# Editing a minibinder against a GrpB family protein

Target, a GrpB family protein from uncultured Campylobacter sp. (possibly a single domain): MSNKLLSMSLQELWRLFPIRLVPHDPRWGEYFRQEREILRGLLQDHGEIKIHHIGSTAVRGIWAKPIVDILIECSDIAAAKQRLIEAGYLVMSEKGSRCSLNKGYTEAGFAERVFHVHLRNFGDADEIFFRDFLRANADIAERY

Starting design, a 64-residue minibinder: MTKEEIKELKEKLDGMSKQELYEYAKKEYPFQGDNPDAFDDFFINSKGTELIKKLIVSLAKKHS

The predicted pose of the binder on its target:
Amino acid sequence: MSNKLLSMSLQELWRLFPIRLVPHDPRWGEYFRQEREILRGLLQDHGEIKIHHIGSTAVRGIWAKPIVDILIECSDIAAAKQRLIEAGYLVMSEKGSRCSLNKGYTEAGFAERVFHVHLRNFGDADEIFFRDFLRANADIAERY
Amino acid sequence: MTKEEIKELKEKLDGMSKQELYEYAKKEYPFQGDNPDAFDDFFINSKGTELIKKLIVSLAKKHS
């Protein structure tokens, strides 16, 4: 976003962006679907891509950070990264071929819609397995 | 995995405490995702050991 956010200390960032668990909010699914369509448009000439809602916000019945995690399987991560940067995403981390970016971290704190996007090679998606496991078992754990 | 291999794994897991199951899962099937806190939160917040054992068996089947 701005150079001001990039120059802040870790302590200042924690104060501006507190991490708290909240009950499941069904709007997170809608935020994902809307952002998915934006991301499809941004990456339309990238070849085949797969876009998944992952993390705690993708699982009904559990408490979550109000951050919508999105995993994108794509063949050219470097190209996808550049297109997301041009669209206003900020690189959060890089390791090997993996790249994670965020949107919704503002100088005034979290926006209403906060996203983490994780760019991955096809098949590099343990988060999908974990999401599916939690979905299948969270309903059982929540029943009385 | 074969039915015999699954049975042997389940018998091994039945002898473990919750903490031992966590350490086993972390050692044998390290989570490769960018958000490992959700994995740790699952172990911390799970009631008893039954869901944890289900996860480990599912991971073993995935990795076999």

The site includes a helical stretch of the target bearing the hydrophobic F129, F130, F133 and L134, with the acidic D126 and E127 at one end and N137, A138 and I140 at the other. Target loops supply L21, I62, W63, K65 and the segment from A141 to Y144, while strands contribute D69, R98, H118 and R120.

All structures here are computed, and every effect on binding is a prediction that no experiment has checked. Each variant edits the best binder so far, the incumbent, and is compared with it. The first incumbent is the starting design, which has no reliable placement on the target.

1. F42→I + L51→A + K62→E ranks worse than the starting design. The edits shrink hydrophobic side chains in binder helices 3 and 4 and reverse a charge near the end of helix 4. Neither design docks convincingly, so contacts cannot explain the loss, and the edits are dropped.

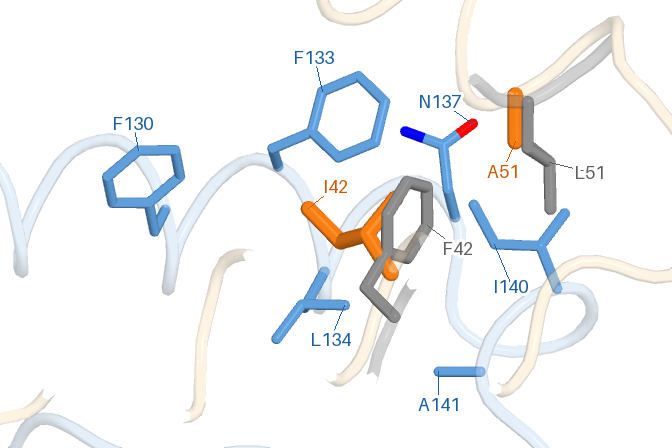
F42→I and L51→A near target F130, F133, L134 and N137, with old side chains in gray, new ones in orange and target residues in blue. The close-ups each come from a single predicted structure, whose polar contacts are dashed; some don't hold up in repeat predictions, and the text doesn't count them.

2. S58→A is predicted to be harmful. It removes a hydroxyl from binder helix 4. Alanine generally suits a helix, but the binder's position remains uncertain and offers no explanation. S58 stays.

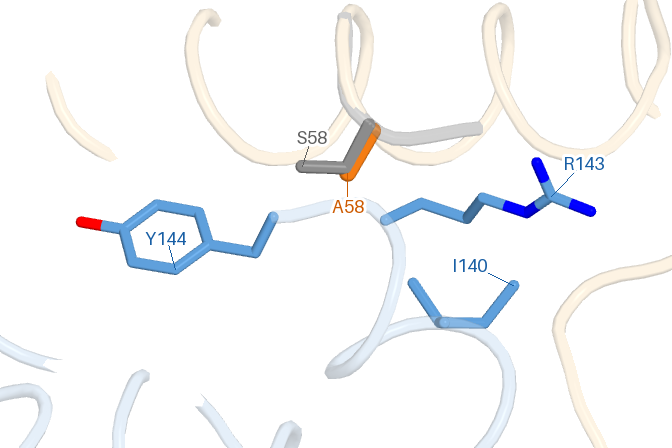
Overlay of S58→A, with target I140, R143 and Y144.

3. Q32→K + S46→A + S58→A ranks about level with the incumbent. One binder loop gains a positive charge, while another loop and helix 4 each lose a hydroxyl. No dependable binding mode emerges, and the starting design stands.

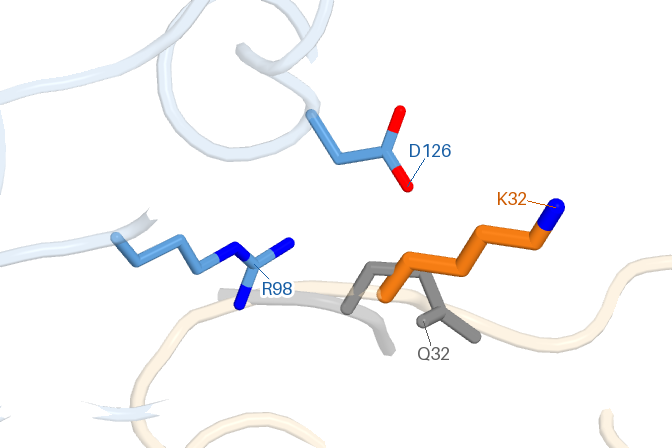
Q32→K beside target R98 and D126.

4. P30→R + L59→A makes no appreciable difference in silico. A rigid loop proline becomes a flexible cation, and helix 4 loses hydrophobic bulk. There is still no trustworthy interface to interpret, and neither edit is kept.

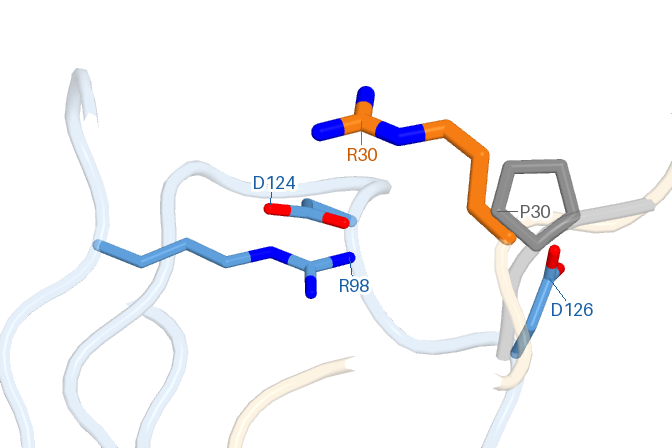
Overlay of P30→R, with target R98, D124 and D126.

5. K62→R ranks better. The binder now takes a well-defined position, in which R62 on helix 4 forms a salt bridge with target D126 and lies against target F129. Since the charge is unchanged, the benefit probably comes from arginine's flat guanidinium group, which pairs well with carboxylates and aromatic rings. This variant becomes the incumbent.

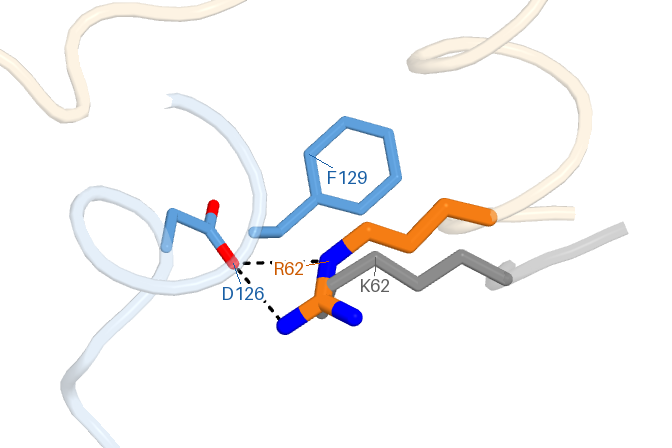
K62→R with target D126 and F129.

6. F42→W + K54→L is predicted to be harmless, without being a gain. On helix 3, tryptophan meets the same target residues as phenylalanine: F130, F133 and L134. On helix 4, leucine keeps the lysine's contact with target F133 but cannot make its hydrogen bond to N137. The new side chains find no new partners, and the incumbent stays.

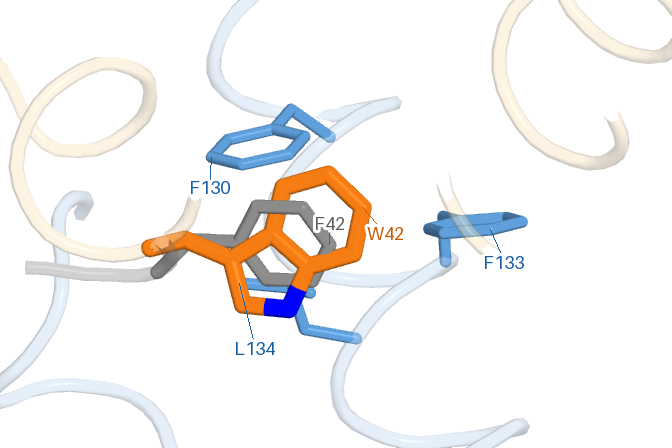
F42→W with target F130, F133 and L134.

7. F31→Y + R62→Q underperforms in silico, and the docking becomes uncertain. In the incumbent, loop residue F31 rests against target D126, E127 and F130. Tyrosine adds a hydroxyl there, while glutamine removes the charge that pairs with D126. The lost salt bridge is a plausible cause, although the edits are not separated. Both are discarded.

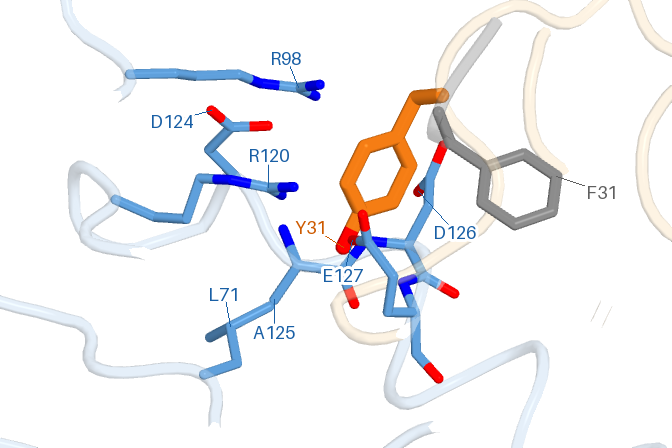
Overlay of F31→Y, with target R98, R120, D126 and E127 among the residues drawn.

8. L51→M + L55→F + S58→N is a predicted loss. These helix 4 positions face the target's hydrophobic helix in the incumbent: L51 touches target F133 and N137, L55 touches F130 and F133, and S58 touches F129. The variant cannot be placed reliably, perhaps because longer or bulkier side chains spoil the fit between helices. It is set aside.

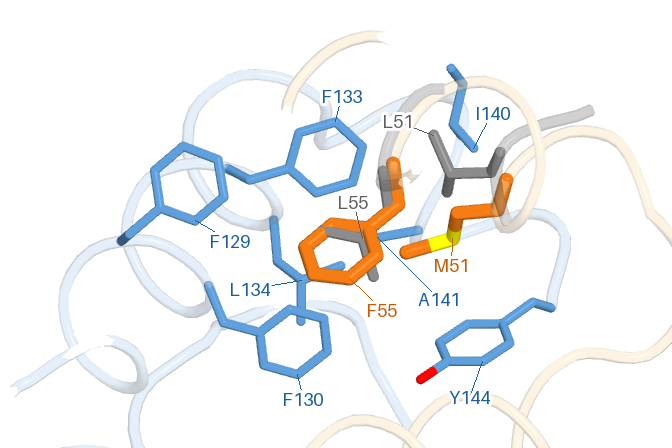
L51→M and L55→F near target F129, F130, F133 and I140.

9. K54→I + R62→P + H63→Y ranks worse and is dropped. The edits replace the helix 4 side chains that hydrogen-bond to target N137 (K54) and D126 (H63), along with the salt-bridging arginine. Proline also tends to break helices. Any of these changes could account for the variant having no well-defined position.

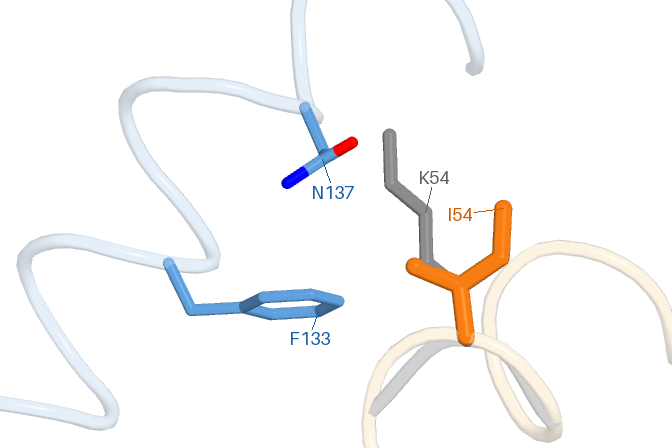
Overlay of K54→I, with target F133 and N137.

10. Q32→N + R62→H is predicted to weaken binding, and the incumbent holds. Loop residue Q32 only grazes target E127, so suspicion falls on histidine, which is shorter than arginine and mostly uncharged. Reliable docking disappears, as it does with glutamine or proline at 62. That pattern suggests R62 is an anchor, though each of these replacements comes with other edits.

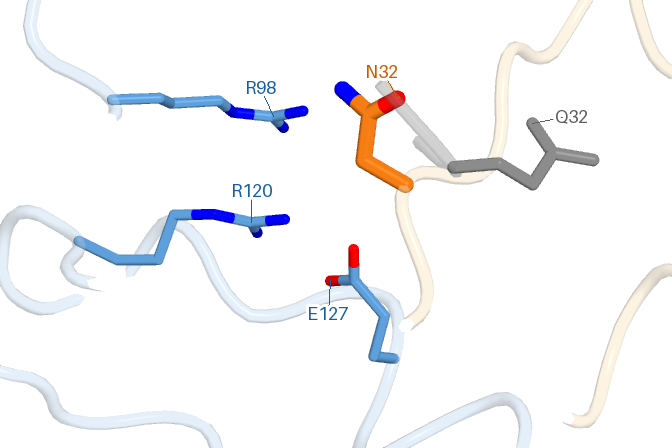
Overlay of Q32→N, with target R98, R120 and E127.

11. L59→F leaves the ranking essentially unchanged. The helix 4 leucine contacts target F129, and the ring reaches F130 as well. Elsewhere, binder D34 gains a hydrogen bond to target S100 and contact with H118, while binder F31 loses target D126. The extra contacts bring no net predicted benefit, so L59 remains.

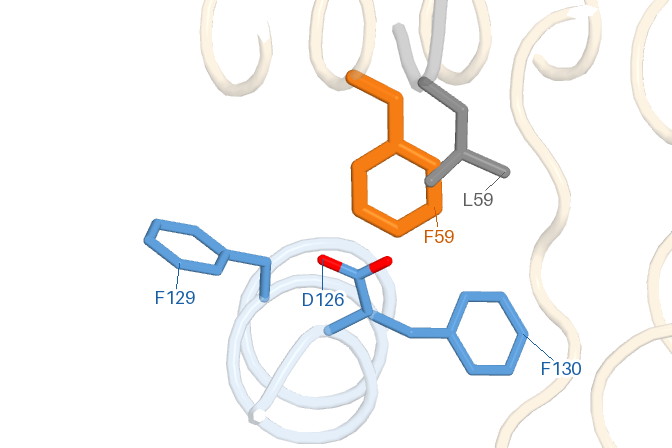
L59→F with target D126, F129 and F130.

12. N45→Q + S46→F outperforms the incumbent in silico. N45, on helix 3, only brushes target L21 and W63. The longer glutamine lies against W63 and hydrogen-bonds to its backbone, while its own backbone bonds to that of target Y144. Loop residue S46 has no lasting partner, whereas phenylalanine nestles against target I62, A141 and R143.

The binder also shifts. Its Q32 gains a backbone hydrogen bond with target R98, and its D34 gains a salt bridge to R98 and a hydrogen bond to S100. Binder A38 leaves target G55, and binder H63 loses its bond to D126. Both edits plausibly help by engaging the target's loops, and both are carried forward.

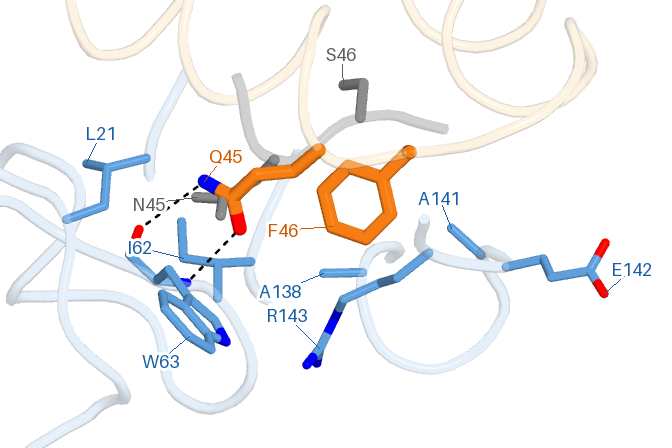
N45→Q and S46→F near target I62, W63, A141 and R143.

13. Q32→L gives a large predicted gain. This loop position trades backbone hydrogen bonds with target R98 and D126 for hydrophobic contact with F130. Binder P36 now meets target I54 and D69, and binder N35 gains a backbone hydrogen bond with R120, while binder D34 loses polar links to S100, R120 and E127. Covering F130 and resettling the loop appear to be worth more than those polar bonds, which must compete with water. L32 joins the incumbent.

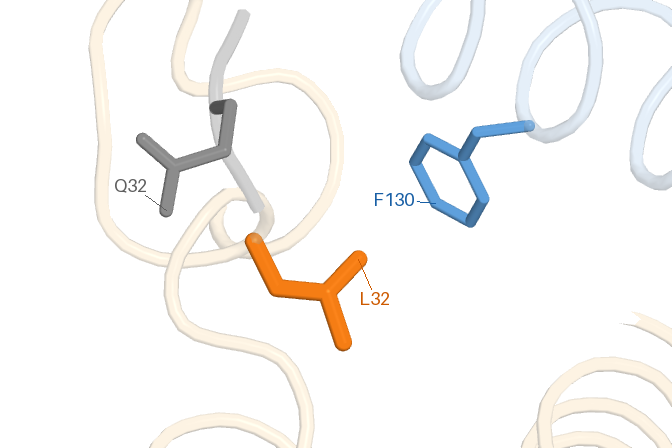
Overlay of Q32→L, with target F130.

14. K47→I + L55→F ranks far worse. Isoleucine at loop position 47 retains the backbone hydrogen bond with target E142 and adds contact with R143, but forfeits the E142 salt bridge. F55 reaches target F129 in addition to F130 and F133, while binder L32 loses F130. Binder N35 also exchanges its bond with target R120 for one with H116. The missing charge, crowding around F130, or both may be responsible. Neither edit is kept.

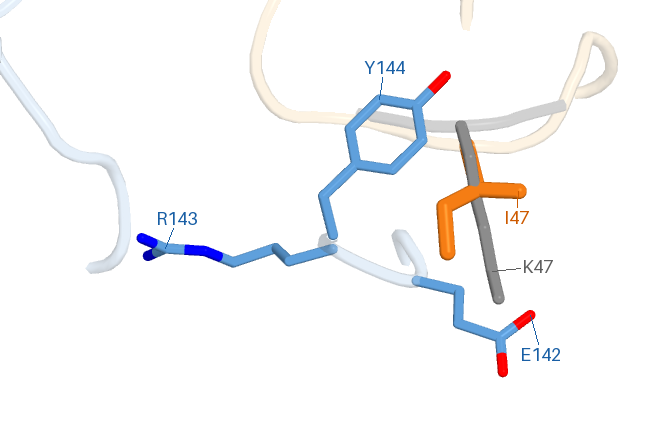
K47→I with target E142, R143 and Y144.

15. D34→H + F42→L + H63→K is predicted to be helpful. Loop position 34 gives up its salt bridge with target R98, L42 keeps the phenylalanine's contacts with F130 and L134, and position 63 loses a marginal contact with D126. These local changes do not explain the gain. It may arise farther away, where binder Q45 gains a hydrogen bond to target R143 while losing contact with I62, and binder L51 reaches target A138 and I140. All three edits go forward, with no way to divide the credit.

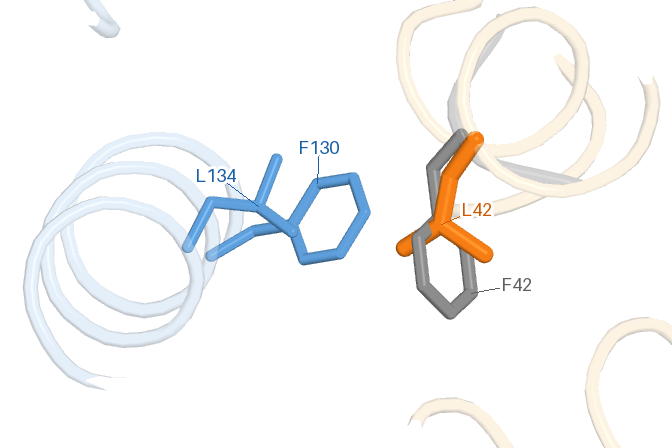
F42→L with target F130 and L134.

16. F39→L is predicted to be neutral. The helix 3 phenylalanine sits against target F130, which leucine scarcely reaches. Contacts from binder D41 to target S56 and from binder K47 to target R143 also lapse. Other binder residues around F130 may make this ring dispensable, but without a gain F39 stays.

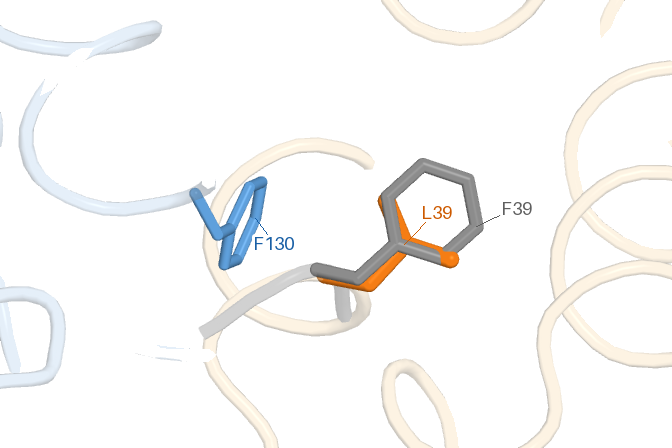
F39→L beside target F130.

17. F46→W is a large predicted loss. Phenylalanine in this loop touches target I62, A141 and R143, whereas tryptophan retains only A141. Hydrogen bonds from binder K18 to target Y144 and from binder Q45 to target R143 disappear too. The larger ring probably fits poorly between the target's loops, and new contacts from binder D41 to K65 and binder L42 to I62 do not compensate. F46 is retained.

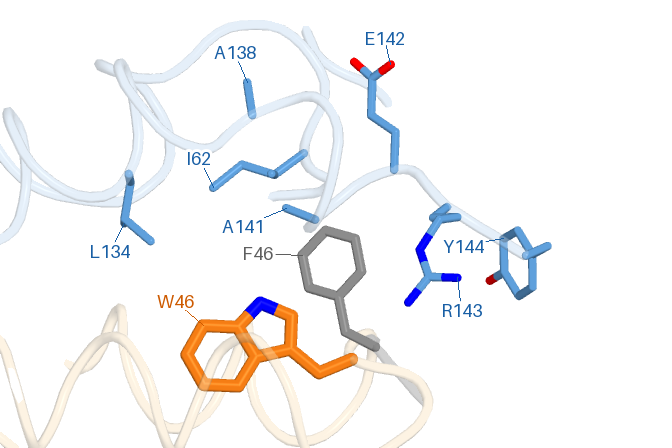
F46→W near target I62, A141, R143 and Y144.

The best design is variant 15, which carries Q32→L + D34→H + F42→L + N45→Q + S46→F + K62→R + H63→K. It ranks far better than the start and has a confidently modelled interface.

Final design: MTKEEIKELKEKLDGMSKQELYEYAKKEYPFLGHNPDAFDDLFIQFKGTELIKKLIVSLAKRKS

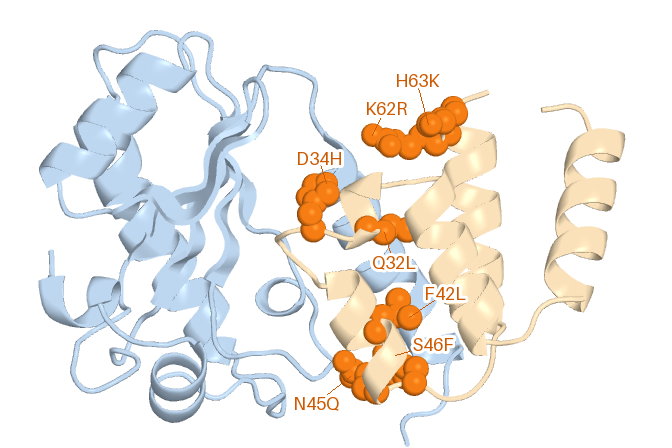
The final complex, with the target in pale blue, the binder in pale orange and side chains that differ from the start as orange spheres.

The predictions favor a binder that covers the target's aromatic helix with well-fitted, mostly hydrophobic side chains. Binder F31, L32, A38, F39, L42 and L55 surround target F130, while binder L51, K54, S58 and L59 extend the cover over F133 and F129. The clearest single-edit evidence supports leucine at 32, against target F130, and arginine at 62, against target D126 and F129.

At the target's loops, the models favor glutamine at binder position 45 for hydrogen bonds, phenylalanine at 46 for packing, and probably lysine at 47 to pair with target E142. The binder's acidic D37 and D41 pair with target K65, though no variant tests them.

Extra bulk is not reliably rewarded. Binder positions 39, 42 and 59 appear to accept either leucine or an aromatic ring, but tryptophan at 46 is predicted to be very harmful. The predictions also argue against phenylalanine at 55 and against replacing K47 or R62, with the caution that this evidence comes only from combined edits.